The surface covered by the binder had a basic helix at one side, a loop with accessible backbone groups across the middle, and a tryptophan beside a glutamate at the other side. It belonged to a ribosomal protein eL8/eL30/eS12/Gadd45 domain-containing protein from Bacillota. All structures and binding outcomes described here were computer predictions, not measurements.

Target sequence: MPYARISQARKKTVGSRQTLKAVERGQAKVVFVAADAESWVTEPIVQAAKERGIPVEVVPSMKELGRACGIEVNCASAAVLED

Starting sequence of the 94-residue minibinder: DDEEEFDAELDIIENYLMALAKKRDKKSIEKFKKIFKRESKKFESVSNDPALISLFRKYEKKFSKAKTVTELFKIFRELEKDGDKILEERRKLQ

Here is the predicted structure of the unmutated complex.
């Protein structure tokens, strides 16, 4: 389960609000959620992605996801919009 | 688009708050207050919506009084709820 896709994406969202809206707008190709994030943050995103047939990658760590997205802090969710 | 800028700012703030949940010390709480003030000023420089700008100023004051991570989370969720009401009103005018 490589982080390369999200780290090398030409367009991505970083954060739960932007990710959820990208999913709802049909712009997300794949969604990442961190297993150690608060469930109230990630559950709406997972549900929205499932309803729309968008793949969801569950990753173990907000810290690792944040680093893969190029931020210095934790990240609960992210999405690839363009590879 | 003021909605896109607002969402981006709240995601930055949320990401910092999630990092605090792991640490919970007083120094990290004070760092969050500085980060919120910086992001509020950044949003004010790019936004044309006085209600959203006023919302950030209101919450800067509320965050300044917080002393625990639990209070920070509660205040952040209130900010999200209030912001969503403003955004909903903007959609109705379109």
């Amino acid at each position: 389960m490589p982080y390369a896709r999200i780290s090398q994406a030409r367009k991505k969202t970083v954060g739960s609000r932007q990710t959820l809206k990208a999913v709802e707008r049909g712009q997300a190709k794949v969604v990442f959620v961190a297993a150690d994030a608060e469930s109230w943050v990630t559950e709406p995103i997972v549900q929205a992605a499932k309803e729309r047939g968008i793949p969801v990658e569950v990753v173990p760590s907000m810290k690792e996801l944040g680093r893969a997205c190029g931020i210095e802090v934790n990240c609960a969710s992210a999405a690839v919009l363009e590879d | 688009d003021d909605e896109e800028e607002f969402d981006a700012e709240l995601d930055i703030i949320e990401n910092y708050l999630m990092a605090l949940a792991k640490k919970r010390d007083k120094k990290s709480i004070e760092k969050f207050k500085k980060i919120f003030k910086r992001e509020s000023k950044k949003f004010e420089s790019v936004s044309n919506d006085p209600a959203l700008i006023s919302l950030f100023r209101k919450y800067e004051k509320k965050f300044s009084k917080a002393k625990t991570v639990t209070e920070l989370f509660k205040i952040f969720r209130e900010l999200e709820k209030d912001g969503d009401k403003i955004l909903e009103e903007r959609r109705k005018l379109q």

The binder's first helix ran from the target's Arg17, Lys21 and Arg25 to its Ile71–Ala76 loop, while the fourth helix reached target Trp40 and Arg17. Each mutant was made from the incumbent, the best design up to that point.

When p.Ala8Tyr was introduced, predicted binding stayed about the same, and the edit was not kept. Alanine and tyrosine alike only grazed target Gln18, so the larger side chain apparently found little to engage from this part of the first helix.

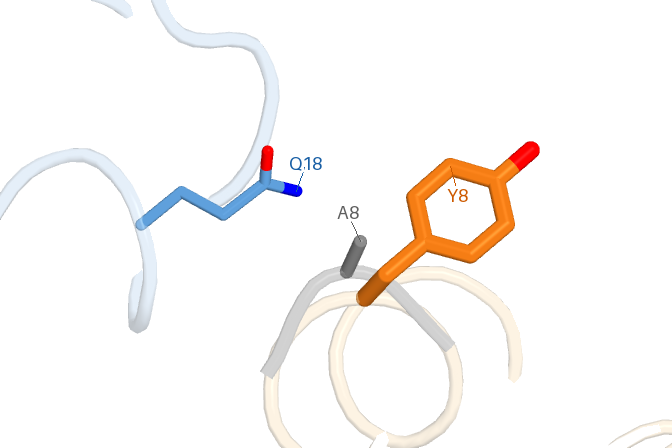
The p.Ala8Tyr edit beside target Gln18, with the old side chain gray, the new one orange and the target residue blue. Dashes in these pictures mark polar contacts in a single prediction; the discussion ignores those that don't recur across predictions.

In terms of predicted binding, p.Glu14Gln made the binder superior to the incumbent, which it replaced. Glutamine preserved the hydrogen bond to target Ser16 and added packing against target Val41. A neutral amide is easier to withdraw from water than a carboxylate, which may have suited this partly nonpolar site.

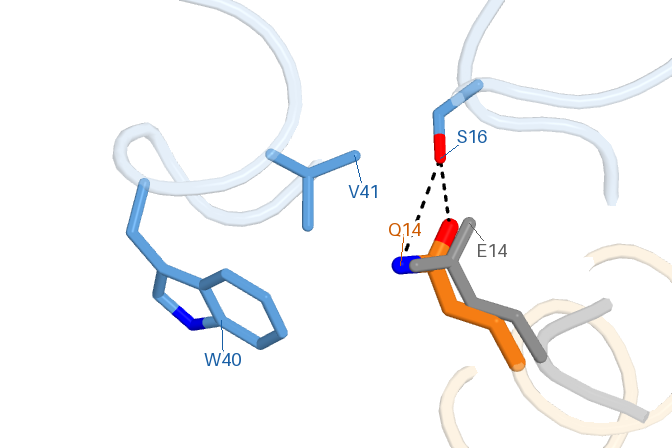
The p.Glu14Gln edit with target Ser16, Trp40 and Val41.

The p.Asp11Asn mutant was expected to be less able to bind and was discarded. Aspartate had hydrogen-bonded to the backbone of target Ser16, Arg17 and Gln18, and to the Gln18 side chain. Of these bonds, asparagine kept only the one to Arg17, and contacts elsewhere rearranged. The first turn of a helix exposes backbone NH groups, which probably favored a charged acceptor here.

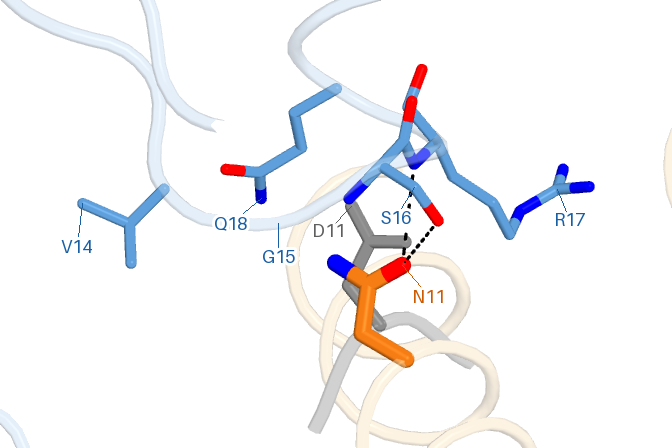
The p.Asp11Asn edit with target Val14 through Gln18.

With p.Gln14Glu + p.Met18Phe introduced, modelled binding weakened, and the incumbent stood. Binder position 14 lost its contact with target Val41, while phenylalanine kept methionine's packing against target Val41 and Met62 but not Glu38. Undoing the earlier gain could have explained the decline, leaving phenylalanine's own effect uncertain.

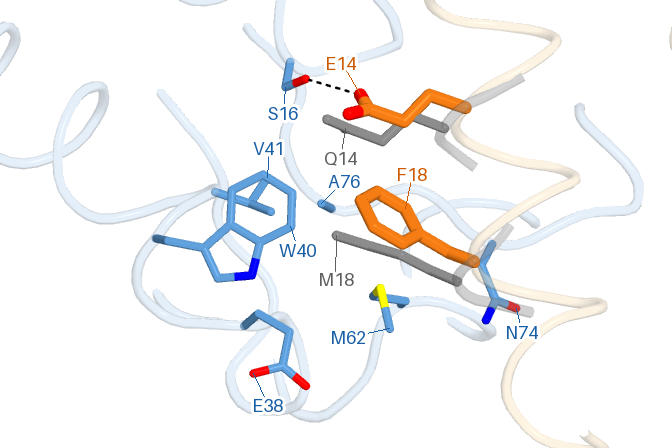
The p.Gln14Glu + p.Met18Phe edits with target Ser16, Glu38, Val41 and Met62.

In computed binding, p.Tyr16Ala made the binder inferior to the incumbent and was dropped. The tyrosine had rested against Val73 in the target loop, whereas alanine made no lasting contact. The ring presumably supplied nonpolar cover that a methyl group could not.

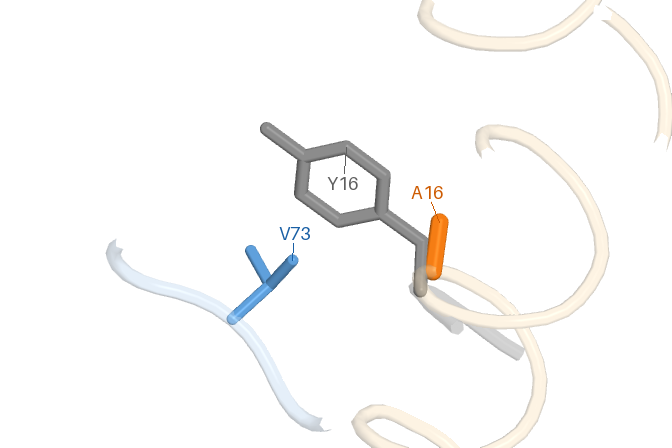
The p.Tyr16Ala edit beside target Val73.

The p.Asp11Arg mutant was predicted to be far less able to bind and was rejected. It could not be placed reliably on the target, so its contacts were unknown. A long cation was probably ill suited to the backbone NH groups that had held aspartate, especially beside target Arg17.

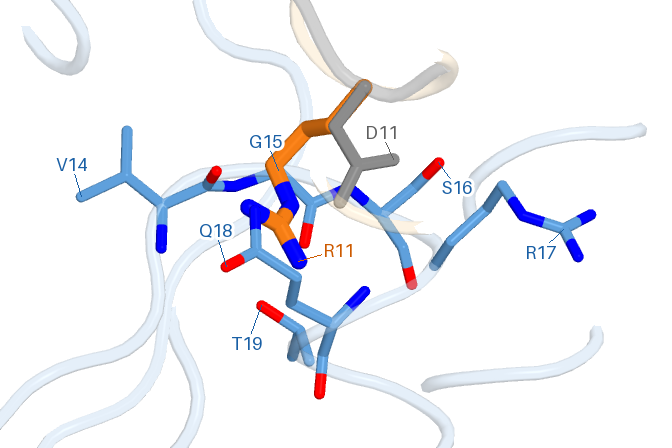
The p.Asp11Arg mutant laid onto the earlier design's pose, with target Val14 through Thr19.

When p.Asp11Ser was introduced, predicted binding fell steeply, and aspartate stayed. Again no dependable bound arrangement emerged. Since a small polar residue also failed, bulk alone could not explain this position's sensitivity, and the likelier requirement was aspartate's combination of charge and reach.

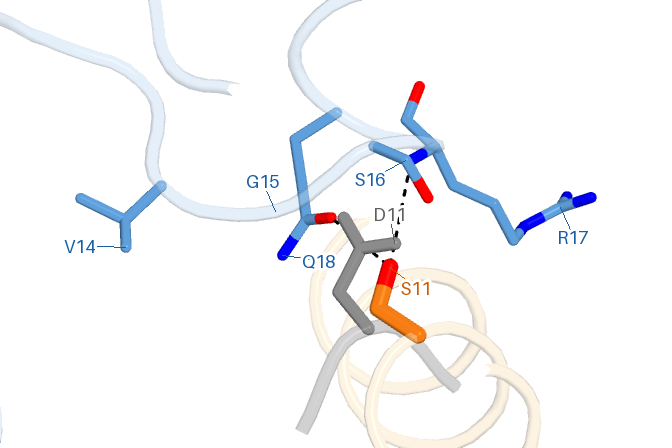
The p.Asp11Ser edit with target Val14 through Gln18.

In modelled binding, p.Ala19Ser surpassed the incumbent and was carried forward. Alanine had simply lain against target Asn74. Serine hydrogen-bonded to that residue's backbone and also touched target Val73, while the backbone of binder Met18 gained a bond to Asn74. The small hydroxyl seemed to fasten the first helix to the loop without crowding it.

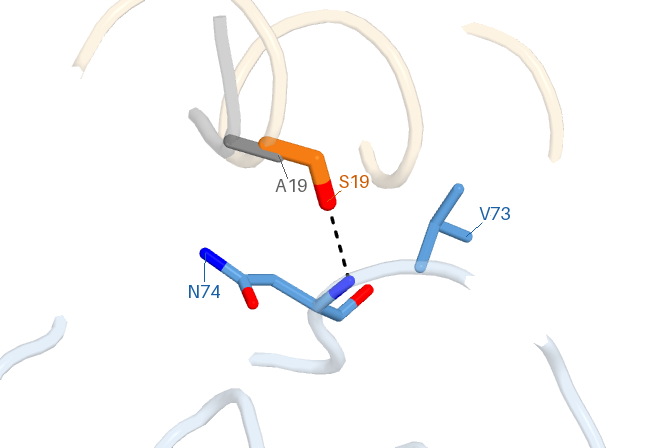
The p.Ala19Ser edit with target Val73 and Asn74.

The p.Arg77Tyr + p.Leu87Met mutant was expected to bind less well and was set aside. On the fourth helix, position 77 lost its packing against target Trp40, and position 87 its glancing contact with target Arg17 and Lys21. The bond from binder Met18 to target Asn74 also disappeared. Either edit could have contributed.

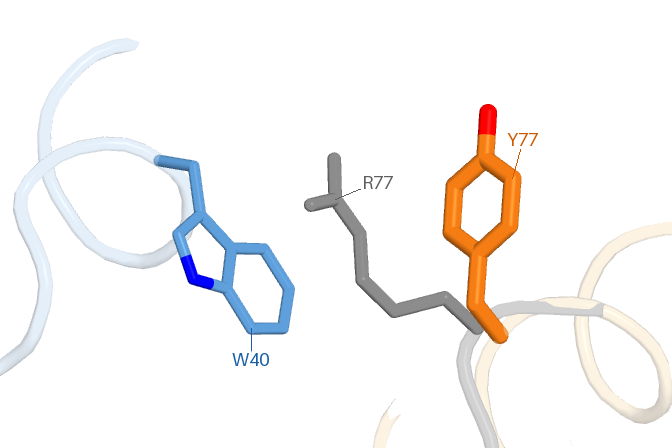
The p.Arg77Tyr edit beside target Trp40.

Introducing p.Phe6Met + p.Asp7Asn + p.Tyr16Phe + p.Met18Gln weakened computed binding, and none of the edits was kept. Binder Asn7 hydrogen-bonded to target Arg17 but could not reproduce aspartate's salt bridges to Arg17 and Lys21. Phe16 only brushed target Val73, Gln18 gave up packing against target Val41 and Ala76, and Met6 made no persistent contact. Ionic and nonpolar losses came together, so their costs could not be separated.

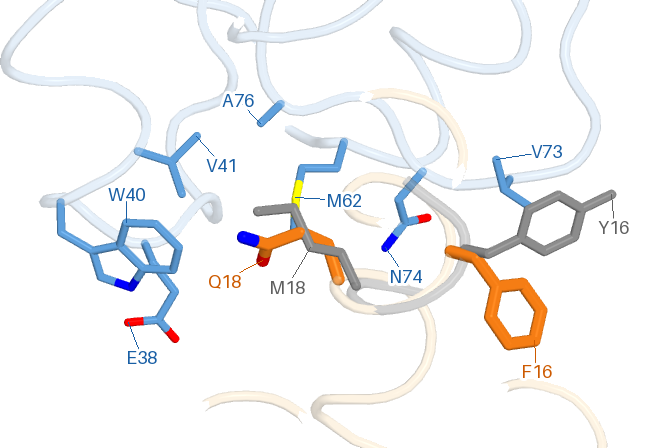
The p.Tyr16Phe + p.Met18Gln edits with target Val41, Met62, Val73 and Ala76.

In terms of predicted binding, p.Glu3Met + p.Gln14Trp + p.Ser19Gly + p.Phe73Trp made the binder far inferior to the incumbent, which remained. Position 3 lost its salt bridges to target Lys21 and Arg25, and position 19 its hold on the target loop. The binder shifted, with Trp14 against target Ser16 and Arg17 and Trp73 against target Leu20. Added bulk and lost anchors may have displaced it jointly.

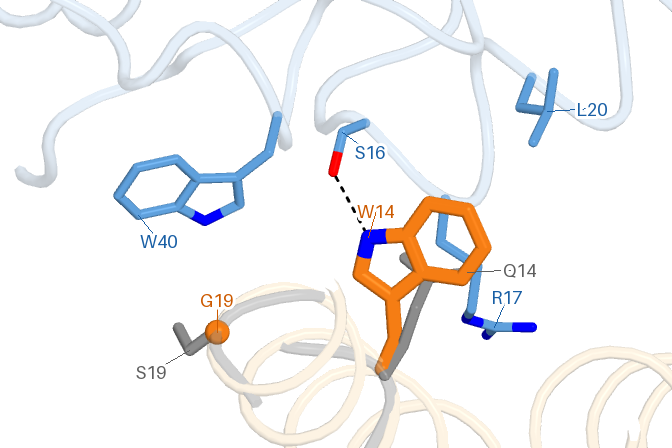
The p.Gln14Trp + p.Ser19Gly edits with target Ser16, Arg17, Leu20 and Trp40, the old binder laid onto the new pose.

The p.Leu87Tyr mutant was predicted to be about as able to bind as the incumbent and was not adopted. Leucine had only skimmed target Arg17 and Lys21, and tyrosine found no regular partner. Contacts elsewhere were both gained and lost, with no evident net benefit.

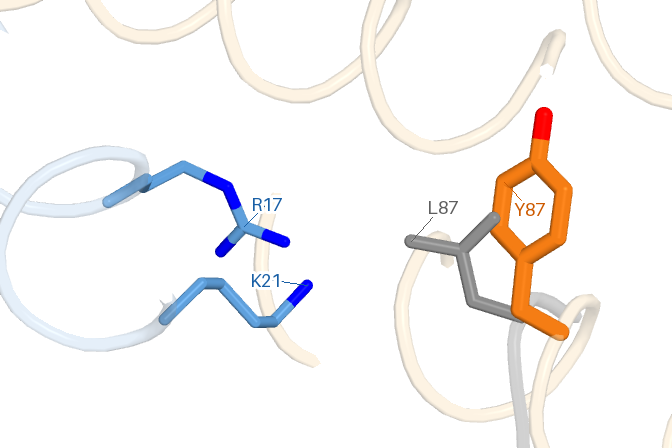
The p.Leu87Tyr edit with target Arg17 and Lys21.

When p.Arg77Met was introduced, modelled binding weakened, so arginine was retained. Both side chains lay against target Trp40, and the contacts did not explain the difference. Positive charge may have mattered, since cations interact favorably with an indole ring and the mutant carrying neutral Tyr77 had also declined.

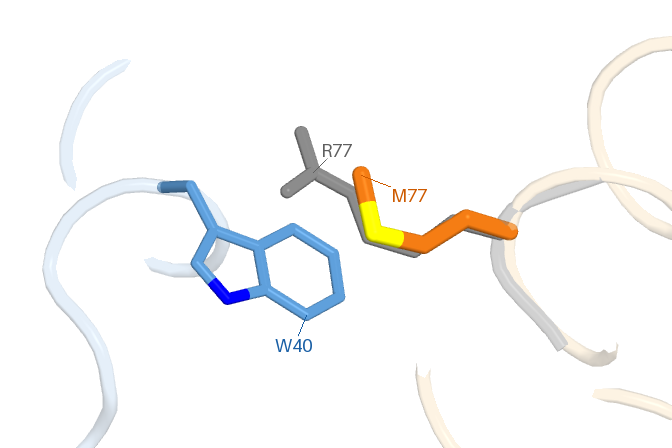
The p.Arg77Met edit beside target Trp40.

In computed binding, p.Phe73Lys + p.Arg77Lys was superior and became the incumbent. Where binder Phe73 had scarcely reached target Trp40, Lys73 lay against target Glu38 and formed a salt bridge with it. Lys77 preserved both the positive charge and the Trp40 contact, and binder Met18 exchanged target Val41 for Trp40. The new ion pair was a plausible source of the gain, although neither edit was tested alone.

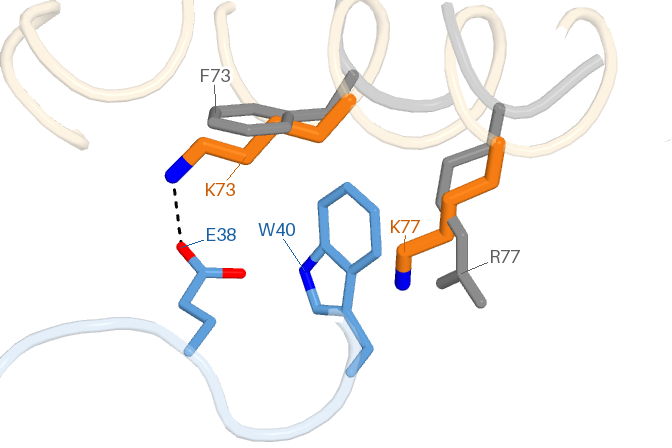
The p.Phe73Lys + p.Arg77Lys edits with target Glu38 and Trp40.

The p.Asp7Glu + p.Asn15Val + p.Tyr16Arg + p.Lys22Leu mutant was expected to be far less able to bind and was discarded. Binder Glu7 kept the salt bridges to target Arg17 and Lys21, Val15 met target Asn74, and Leu22, in a loop, grazed target Glu38. However, position 16 lost target Val73, binder Glu3 lost its salt bridges, and binder Asp11 no longer packed against target Arg17. The loss at Val73 recalled p.Tyr16Ala, but no single edit could be blamed.

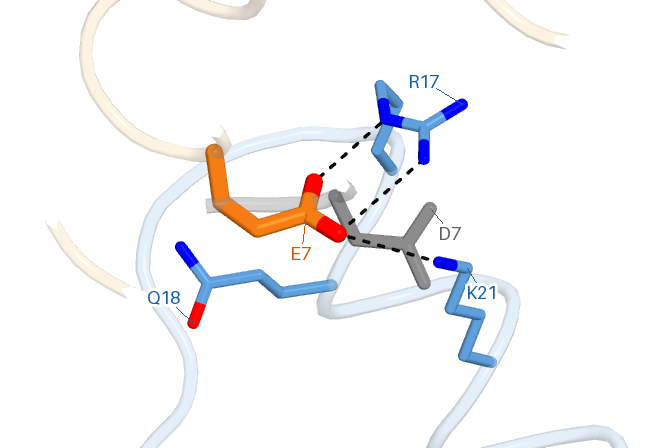
The p.Asp7Glu edit with target Arg17, Gln18 and Lys21.

With p.Asn15Gln + p.Phe76Tyr + p.Lys85Glu + p.Leu93Ala introduced, predicted binding improved, and all four edits were carried forward. Binder Asn15 had touched the target only lightly. Glutamine, one methylene longer, hydrogen-bonded to the backbone of target Val14 and settled against target Ile71, Val73 and Asn74. Binder Tyr76 made fuller contact with target Trp40 than phenylalanine had. Positions 85 and 93 had no stable target contact before or after, making the other two edits the likelier contributors.

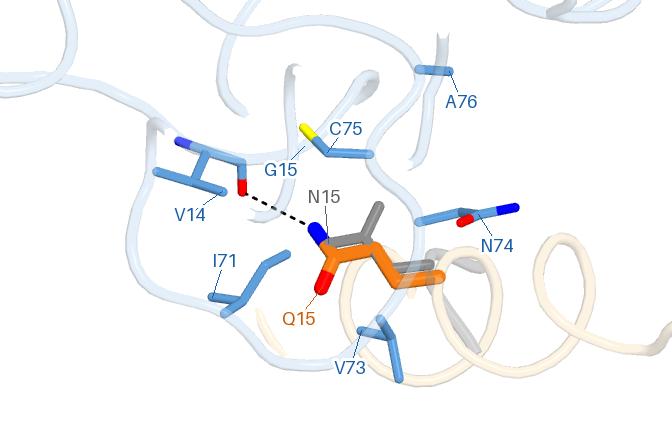
The p.Asn15Gln edit with target Val14, Ile71, Val73 and Asn74.

In modelled binding, p.Asp2Ser left the binder on par with the incumbent and was not retained. Neither side chain engaged the target from this position near the amino terminus.

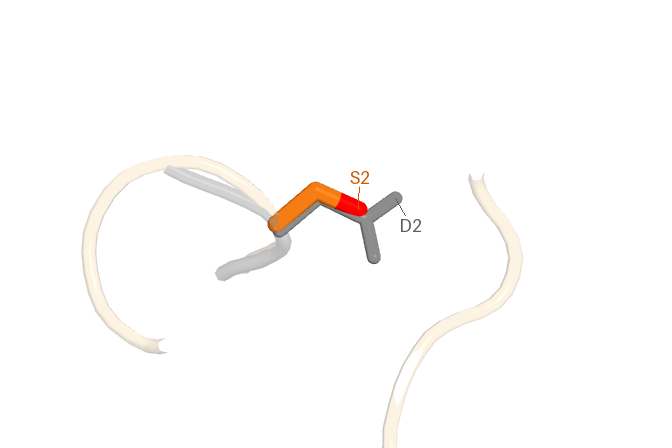
The p.Asp2Ser edit, with no target residue near enough to be drawn.

The p.Gln15Leu mutant was predicted to be less able to bind, and glutamine stayed. Leucine packed against target Ile71, Val73 and Cys75 but could not hydrogen-bond to the target's Val14 backbone. This suggested that the site rewarded a polar tip as well as packing.

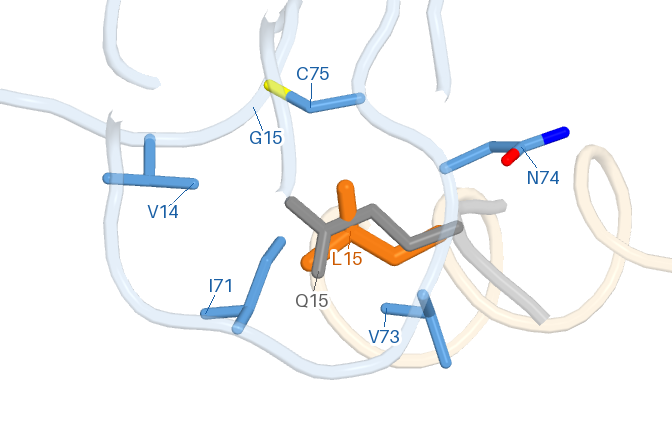
The p.Gln15Leu edit with target Val14, Ile71, Val73 and Cys75.

The best design overall therefore carried p.Glu14Gln + p.Asn15Gln + p.Ala19Ser + p.Phe73Lys + p.Phe76Tyr + p.Arg77Lys + p.Lys85Glu + p.Leu93Ala. Its predicted binding was far better than that of the starting design, and its interface was modelled with confidence.

Final sequence: DDEEEFDAELDIIQQYLMSLAKKRDKKSIEKFKKIFKRESKKFESVSNDPALISLFRKYEKKFSKAKTVTELKKIYKELEKDGDEILEERRKAQ

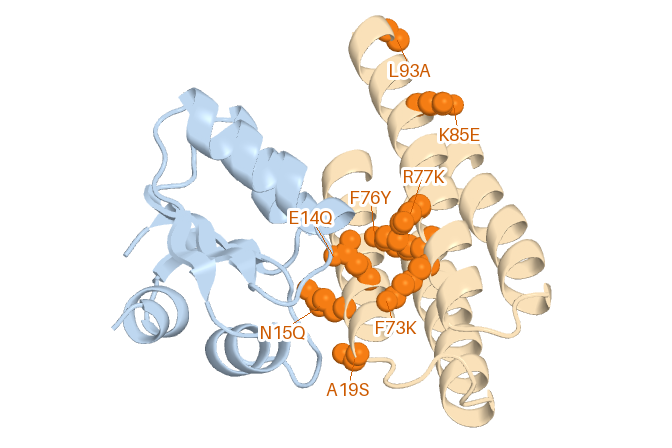
The whole final complex, with the target pale blue, the binder pale orange and side chains that differ from the start as orange spheres.

The predictions favored, above all, an aspartate at binder position 11 to meet the backbone of target Ser16 through Gln18. Along the same binder helix, they preferred neutral hydrogen-bonding side chains of suitable length: glutamine at 14 and 15, and serine at 19. Binder Tyr16 covered target Val73, and Met18 supplied flexible nonpolar packing against target Trp40 and Met62. Around this center, the favored design set acids at 3, 7, 80 and 84 against the target's basic helix, Lys73 against target Glu38, and Tyr76 and a cation at 77 against target Trp40, although several of these were never tested individually.

The predictions disfavored replacing Asp11, removing the ring at 16, putting leucine in place of Gln15, and neutralizing position 77. Combinations that sacrificed salt bridges to the basic helix along with other contacts also fared poorly, while the single edits at peripheral positions 2, 8 and 87 made little difference.